# Designing a minibinder against TerB

The target is the tellurite resistance protein TerB from Pseudomonadota.

Target sequence: MLSNFLQQARSKLSELKNDALKYKSKEFLNAALGGSALVILADGKIDPQEKVKMMAFIENHEALSIYDTSEVVKTWKDYIDTLEMDADIGGAKAMAALGKIKGKDDQARLVLRMVCAIGAADGDFDADERRVAAKIALELGLDPAEFDLK

Starting binder: NNPPTMMQLLQLEYYPEYTEKIKDEKKKEELGKKFKKYFNKLKENPGDKEAAVKAFETLDEMKELIKEENQ

In silico complex, binder last:
Amino acid sequence: MLSNFLQQARSKLSELKNDALKYKSKEFLNAALGGSALVILADGKIDPQEKVKMMAFIENHEALSIYDTSEVVKTWKDYIDTLEMDADIGGAKAMAALGKIKGKDDQARLVLRMVCAIGAADGDFDADERRVAAKIALELGLDPAEFDLK
Amino acid sequence: NNPPTMMQLLQLEYYPEYTEKIKDEKKKEELGKKFKKYFNKLKENPGDKEAAVKAFETLDEMKELIKEENQ
Repeated sequence: MLSNFLQQARSKLSELKNDALKYKSKEFLNAALGGSALVILADGKIDPQEKVKMMAFIENHEALSIYDTSEVVKTWKDYIDTLEMDADIGGAKAMAALGKIKGKDDQARLVLRMVCAIGAADGDFDADERRVAAKIALELGLDPAEFDLK
Repeated sequence: NNPPTMMQLLQLEYYPEYTEKIKDEKKKEELGKKFKKYFNKLKENPGDKEAAVKAFETLDEMKELIKEENQ
């Protein structure tokens, strides 16, 4: 069902909070939420079940607790609304946000772990979500094979 | 601070925006009551995933109605 990386990403989320404090920035928040929205879109249309998966991730992710709640909610809403309006425009916006942390290895790895945790939130990480996560890894400057995404 | 809850996300960002844009007063009342039903379930039990899904389904119905009304 889940690979070792996916299970480790899920179990290590609370440990990543201290590392995230070093890198608090709007760039990190946008990359994390934009990447997460892309995974939700992976199955085509964003539906209520996928929105619940993302909200469950937001509620349980220690790295996001360092941001103001209103900022997290508005950023998340902006990505979801844009993707629902036009998937190509919203996808390009999300990919641009990911690209801004390329080369910042620790932040990029944290974002990828967060994105994979959303895909694994209900115990399934299907082929479409894995393919999107692999594209996210490449945009972050990371090797998808290192994260079991090939 | 804790991450936002499903109830906070639904209350702060989704419900007011969509209900204020609906022109059909009968549908506005029906969908508003449906959303409030599931919102109240989440208020009493924030972990109620079925109620959260139903609340988002109701917001999606509101969004589609608004799109139809503006065509």

Every structure and binding outcome here was computed, not measured.

## The acidic side of helix 3

The first mutant changed the binder's helix 3 by E to A at position 57 and D to N at position 60. E57 had rested against target P48, while D60 formed a salt bridge with target K51 and lay near target E84. The predicted effect was weaker binding, so the starting binder remained the working design. No reliable pose emerged. Losing the charge pair may have hurt, but the two mutations cannot be separated.

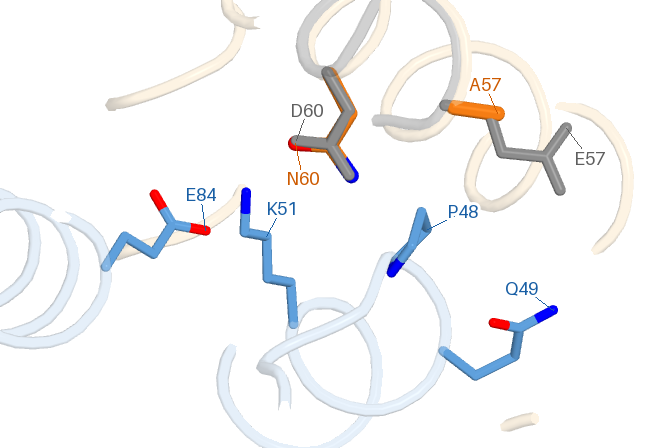
E57A and D60N overlaid on the earlier pose near target P48, K51 and E84, with old side chains gray, new ones orange and target residues blue. Dashes in these pictures mark polar contacts in a single prediction; a bond that most other predictions lack is treated as absent in the text.

## Helix 1 and the loop before it

Q to R at position 8 replaced a helix 1 residue with no steady target contact. In silico, this raised affinity greatly, and the mutant became the working design. R8 only grazed target T69 and V73, but binder T5, L9 and E13 gained contacts with target V73, K77 and K74, respectively. Others disappeared, including the salt bridge from binder D60. The benefit may have come from reseating helix 1 more than from arginine's own contacts.

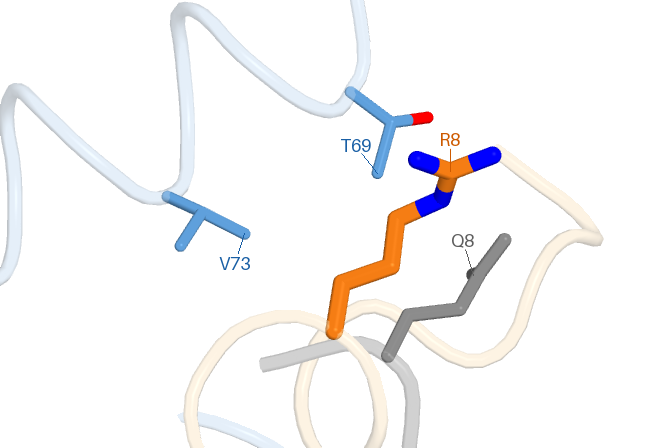
Q8R beside target T69 and V73.

Next came L to R at position 9, where leucine had nestled among target M55, V73, W76 and K77. The modelled complex was far looser than with the working design, and its pose was uncertain. A charge was plausibly hard to accommodate in that largely greasy patch with the binder seated this way.

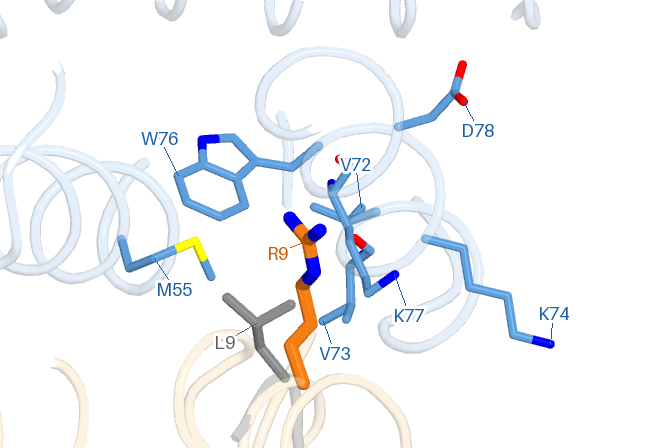
L9R overlaid on the earlier pose, near target M55, V73, W76 and K77.

In the binder's N-terminal loop, P to I at position 4 removed a proline that just brushed target E59. Predicted binding suffered badly, and no convincing pose remained. Proline restricts the backbone, so it may have helped organize the start of helix 1.

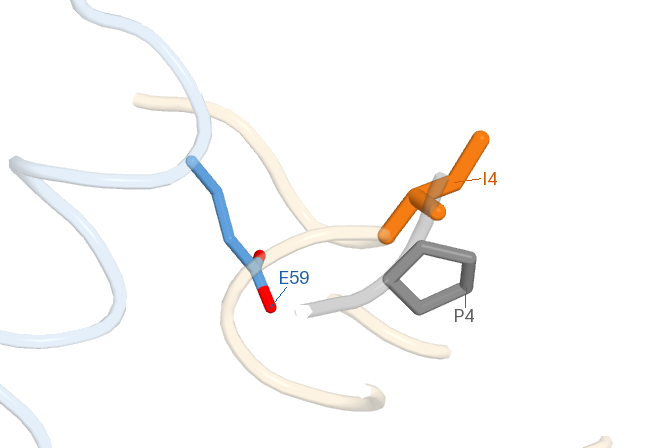
P4I overlaid on the earlier pose, near target E59.

E to K at position 13 reversed the charge of a residue lying against target K74 and K77. Computed affinity fell steeply, and the binder could not be placed reliably. Repulsion between lysines may have contributed in this arrangement.

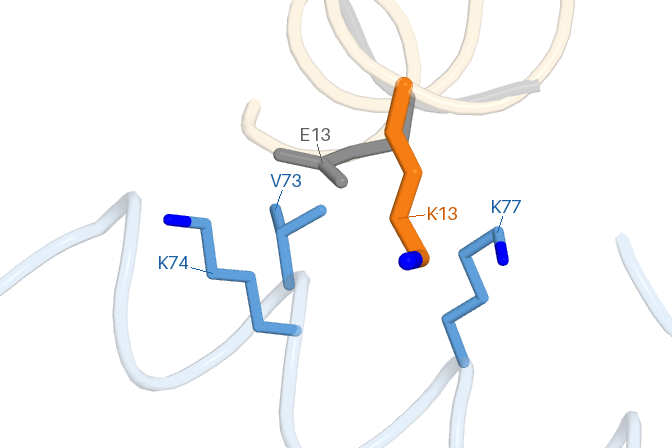
E13K overlaid on the earlier pose, near target V73, K74 and K77.

Another mutant paired L to R at position 9 with P to K at position 16. L9 had touched target M55, V73, W76 and K77, whereas P16 had no steady partner. The complex was predicted to be tighter, and both mutations joined Q8R in the working design.

The pose shifted. R9 now lay against target T69 and V73, and binder M6 gained target I58, E59 and T69 while leaving V52. Binder T5 lost its contacts with target E59 and V73. K16 made no steady contact, yet its presence turned a harmful arginine mutation into a net gain. Removing a proline perhaps let helix 1 settle differently, although the position 16 mutation was never tested alone.

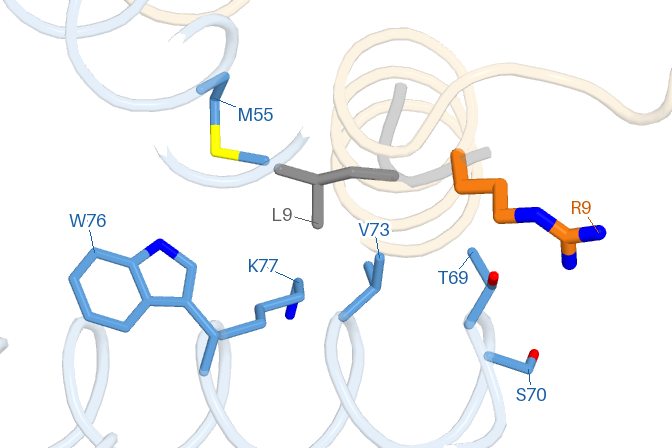
L9R among target M55, T69, V73 and K77.

On this new background, P to L at position 4 was combined with E to K at position 13. P4 no longer had a steady contact, and E13 leaned on target K77. The computed result was a severe loss of binding, with no dependable pose. Either mutation could have been responsible.

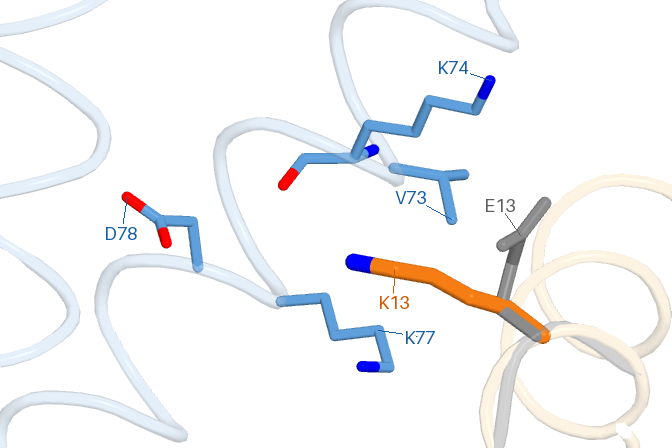
E13K overlaid on the earlier pose, near target K74 and K77.

E to K at position 13 was then tried alone, again replacing the glutamate beside target K77. This time predicted affinity hardly changed, and the working design stayed. K13 reached target V73, K74 and K77. The shifted helix apparently tolerated a lysine here, which pointed to the loss of P4 as the trouble in the preceding pair.

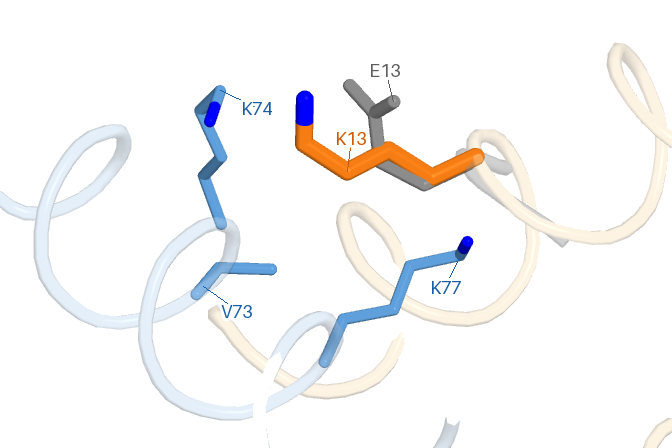
E13K alongside target V73, K74 and K77.

L to A at position 12 shortened a helix 1 side chain with no lasting target contact. The complex came out much looser in the prediction. A12 also had no partner, but binder M6 lost touch with target I58. Leucine may have supported the helix's position from within the binder, though the contacts explain little of so large a drop.

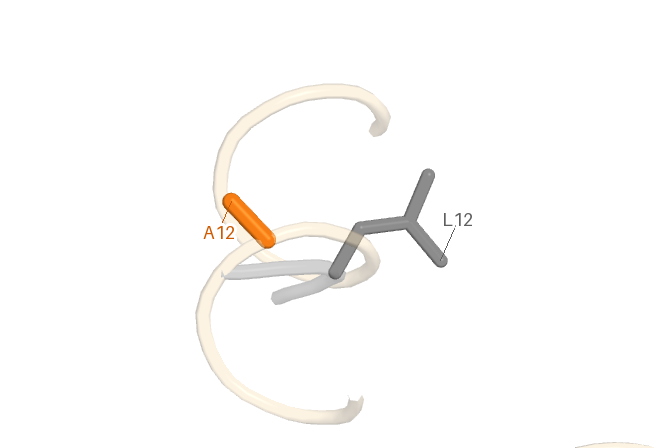
L12A, with the old binder overlaid on the new pose and no target residue close enough to draw.

## Interface charges and the binder's periphery

One mutant combined E to K at position 13 with D to M at position 60. E13 had touched target K77, and D60 was once more paired with target K51. Modelled binding was sharply impaired, and the pose became unreliable. Since K13 alone was tolerated on this background, suspicion fell on methionine, which cannot form the salt bridge.

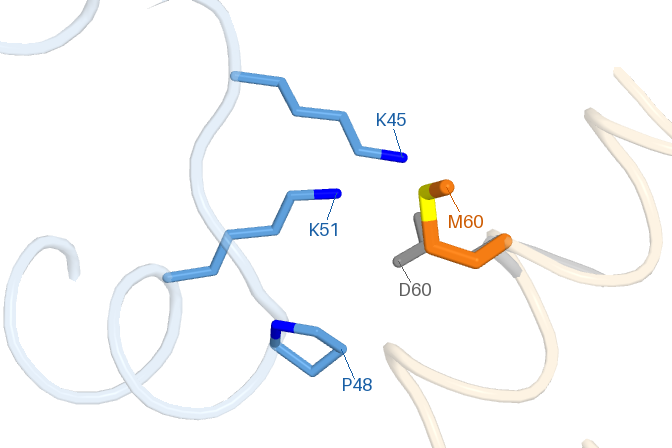
D60M overlaid on the earlier pose, near target K45, P48 and K51.

N to P at position 2 altered a loop residue without a steady target partner. In silico, affinity was about the same, and the mutation was not kept. P2 made no regular contact either, as might be expected at a loose chain end.

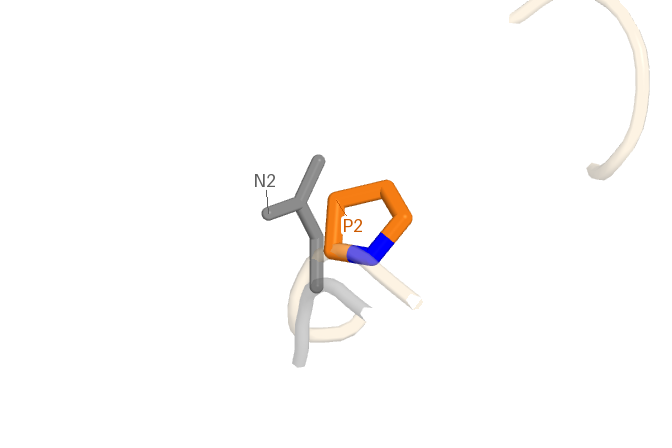
N2P, with no target residue close enough to draw.

## The nonpolar face of helix 3 and outlying sites

F to V at position 56 came together with E to M at position 57. F56 had covered target P48, K51 and V52, and E57 had touched P48. The predicted complex was far looser than with the working design.

Both replacements kept those partners, but binder M7 lost target V52 and binder K63 approached the like-charged target K51. Binder T5 and Y14 picked up target E59 and M55. Valine probably filled the site less well than the aromatic ring, though methionine may have shared the blame.

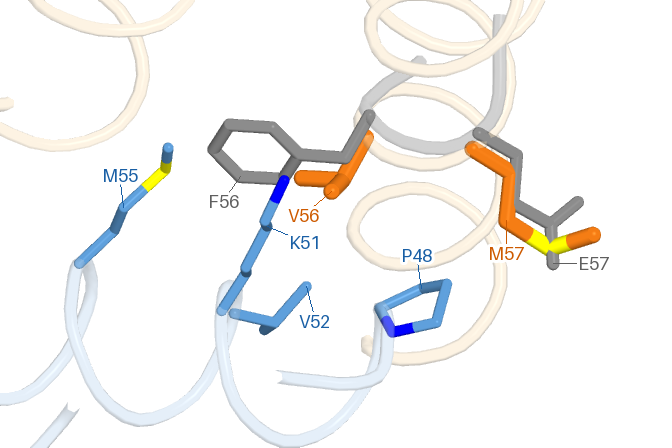
F56V and E57M against target P48, K51, V52 and M55.

In helix 2, E to K at position 30 reversed a charge that had no steady contact with the target. There was essentially no net effect on predicted binding, and the working design kept E30. The lysine found no partner either, suggesting that charge mattered little here.

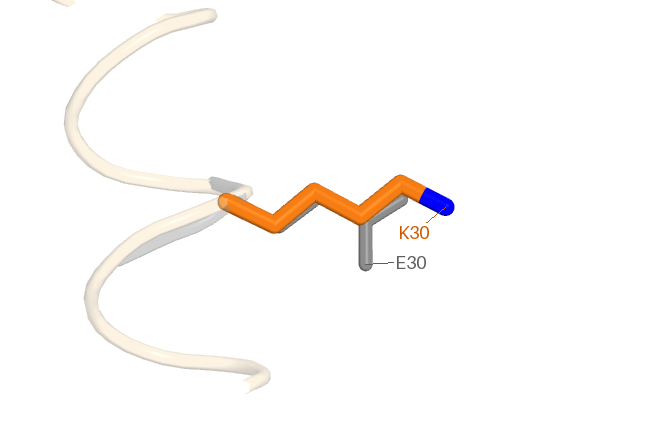
E30K, with no target residue within drawing range.

A to F at position 52 and V to M at position 53 enlarged neighbors on helix 3. Both original residues had touched target V52, and binder V53 also met target Q49. Computed affinity dropped a long way. M53 kept its partners, F52 switched to target M55, and binder F56 and E57 both lost target P48. The combined bulk may have levered the helix out of place.

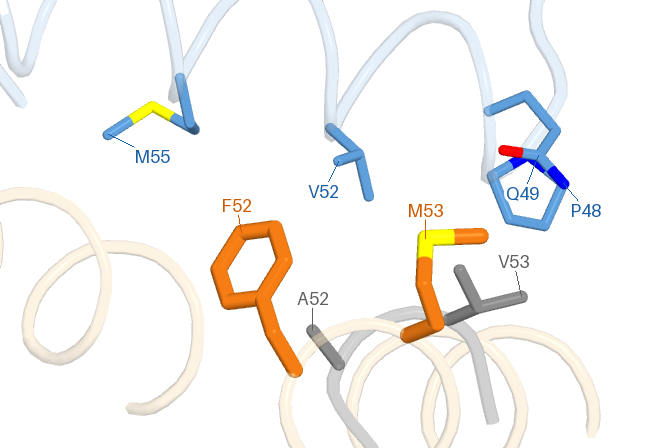
A52F and V53M near target P48, Q49, V52 and M55.

E to D at position 57 and D to P at position 60 changed the residues that met target P48 and K51, respectively. The complex was predicted to be much looser, with no trustworthy pose. Proline both removes the salt bridge and tends to disrupt helices, making it the likelier culprit, but the shorter acid could also have contributed.

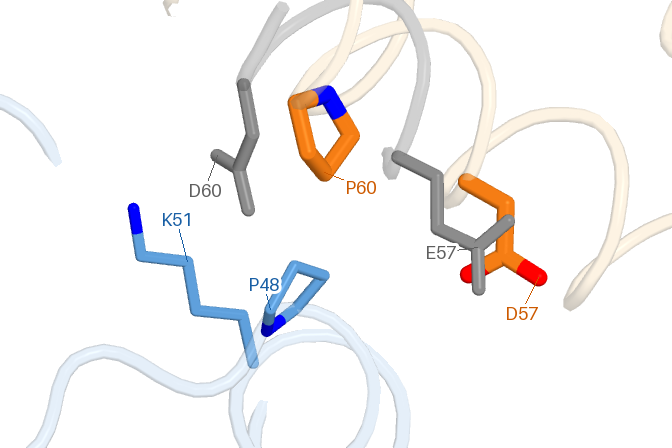
E57D and D60P overlaid on the earlier pose, near target P48 and K51.

## Along both contacting helices

P to L at position 4 was tried by itself, replacing a proline that lacked a steady target contact. Predicted binding was heavily impaired. L4 found no partner, and a new contact between binder L10 and target W76 did not compensate. Together with the isoleucine result, this suggested that proline mattered for backbone shape.

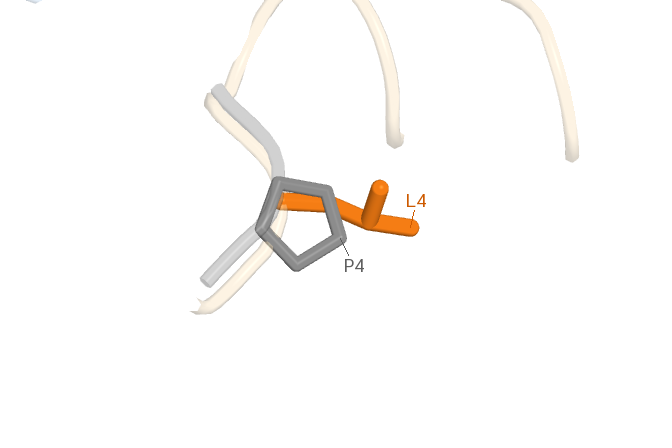
P4L, with no target residue near enough to draw.

E to L at position 17 removed a helix 1 acid that formed a salt bridge with target K77 while sitting near target D81. In silico, affinity fell dramatically, and no clear pose was found. The attraction to lysine presumably outweighed any repulsion from aspartate, and leucine suited neither charged neighbor.

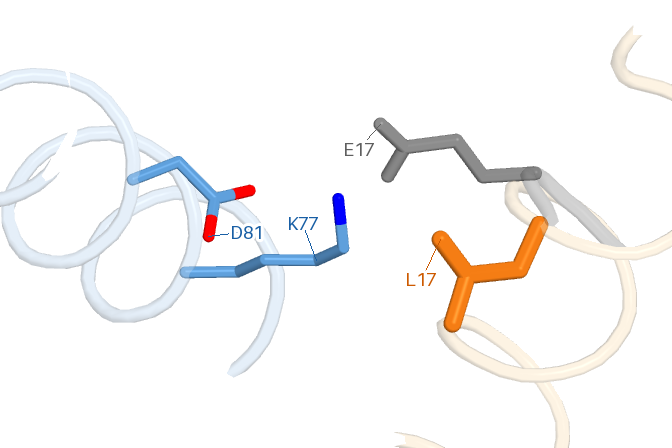
E17L overlaid on the earlier pose, near target K77 and D81.

M to K at position 6 changed a residue that touched target I58, E59, T69, V72 and V73 and made a backbone hydrogen bond to E59. The modelled complex was about as tight as before, so methionine stayed. K6 lost target I58 and T69 but kept the rest, including the hydrogen bond. Lysine's long carbon chain could plausibly stand in for much of methionine.

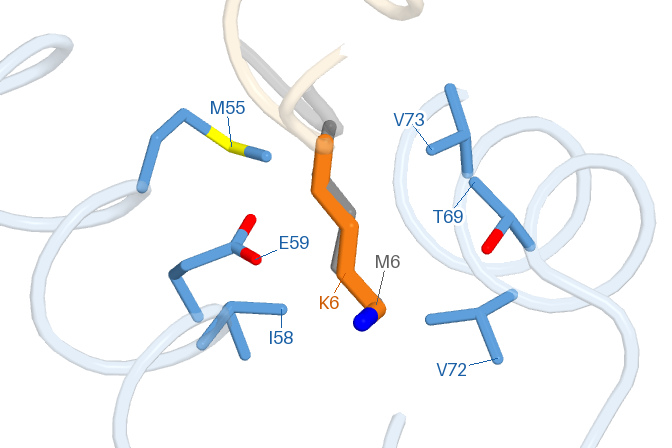
M6K among target I58, E59, T69, V72 and V73.

F to I at position 56 replaced the ring lying across target P48, K51 and V52. The predicted consequence was a large loss of binding. I56 kept P48 and K51 but traded V52 for M55, while binder M7 also lost target V52 and binder T5 gained target E59. Like valine, isoleucine is smaller and branches near the backbone, so it probably could not reproduce the ring's broad fit.

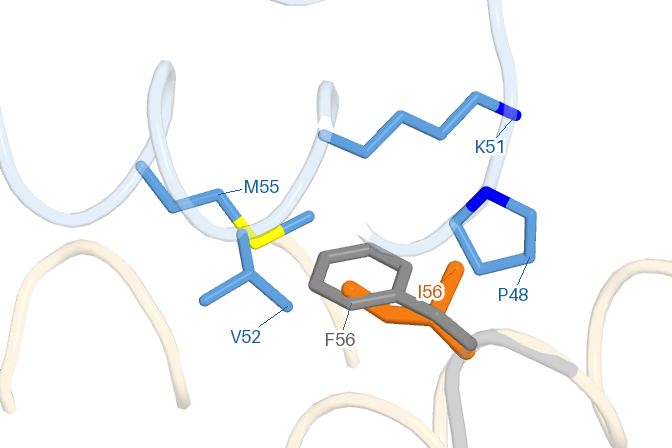
F56I against target P48, K51, V52 and M55.

## What TerB wants from a binder

The best design carried Q to R at position 8, L to R at position 9 and P to K at position 16. It was predicted to bind far better than the start, with a confidently modelled interface.

Final binder: NNPPTMMRRLQLEYYKEYTEKIKDEKKKEELGKKFKKYFNKLKENPGDKEAAVKAFETLDEMKELIKEENQ

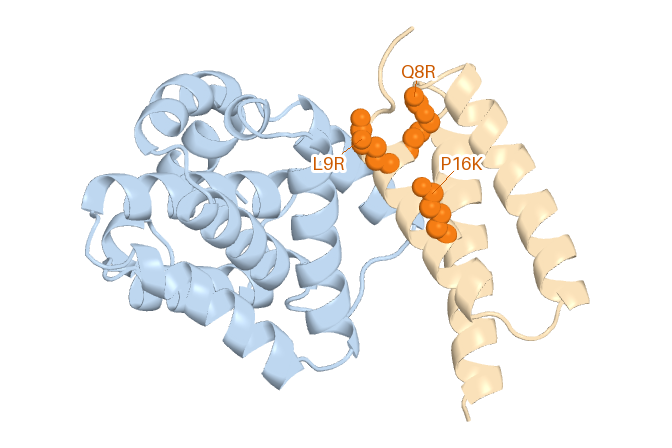
The final complex, with the target pale blue, the binder pale orange and side chains that differ from the start shown as orange spheres.

The predictions favor a binder that lays two helices across TerB. On helix 1, M6, M7, R9 and L10 together cover the mostly nonpolar surface around target V52, M55 and V73, with either methionine or lysine serving at position 6. Arginine is favored at position 8, but at position 9 it helped only alongside K16. Farther along, binder Y14 hydrogen-bonds to target D81, and position 17 favors an acid facing target K77.

On helix 3, the predictions favor compact residues at positions 52 and 53, phenylalanine at 56 and an acid at 60 facing target K51, while binder K63 pairs with target E84. Only the phenylalanine was tested in isolation.

The mutations to avoid are those that shrink F56, crowd positions 52 and 53 together, or remove the acids at 17 and 60. Binder P4 and L12 are also worth preserving, since replacing either sharply lowered predicted binding even though neither steadily touched the target.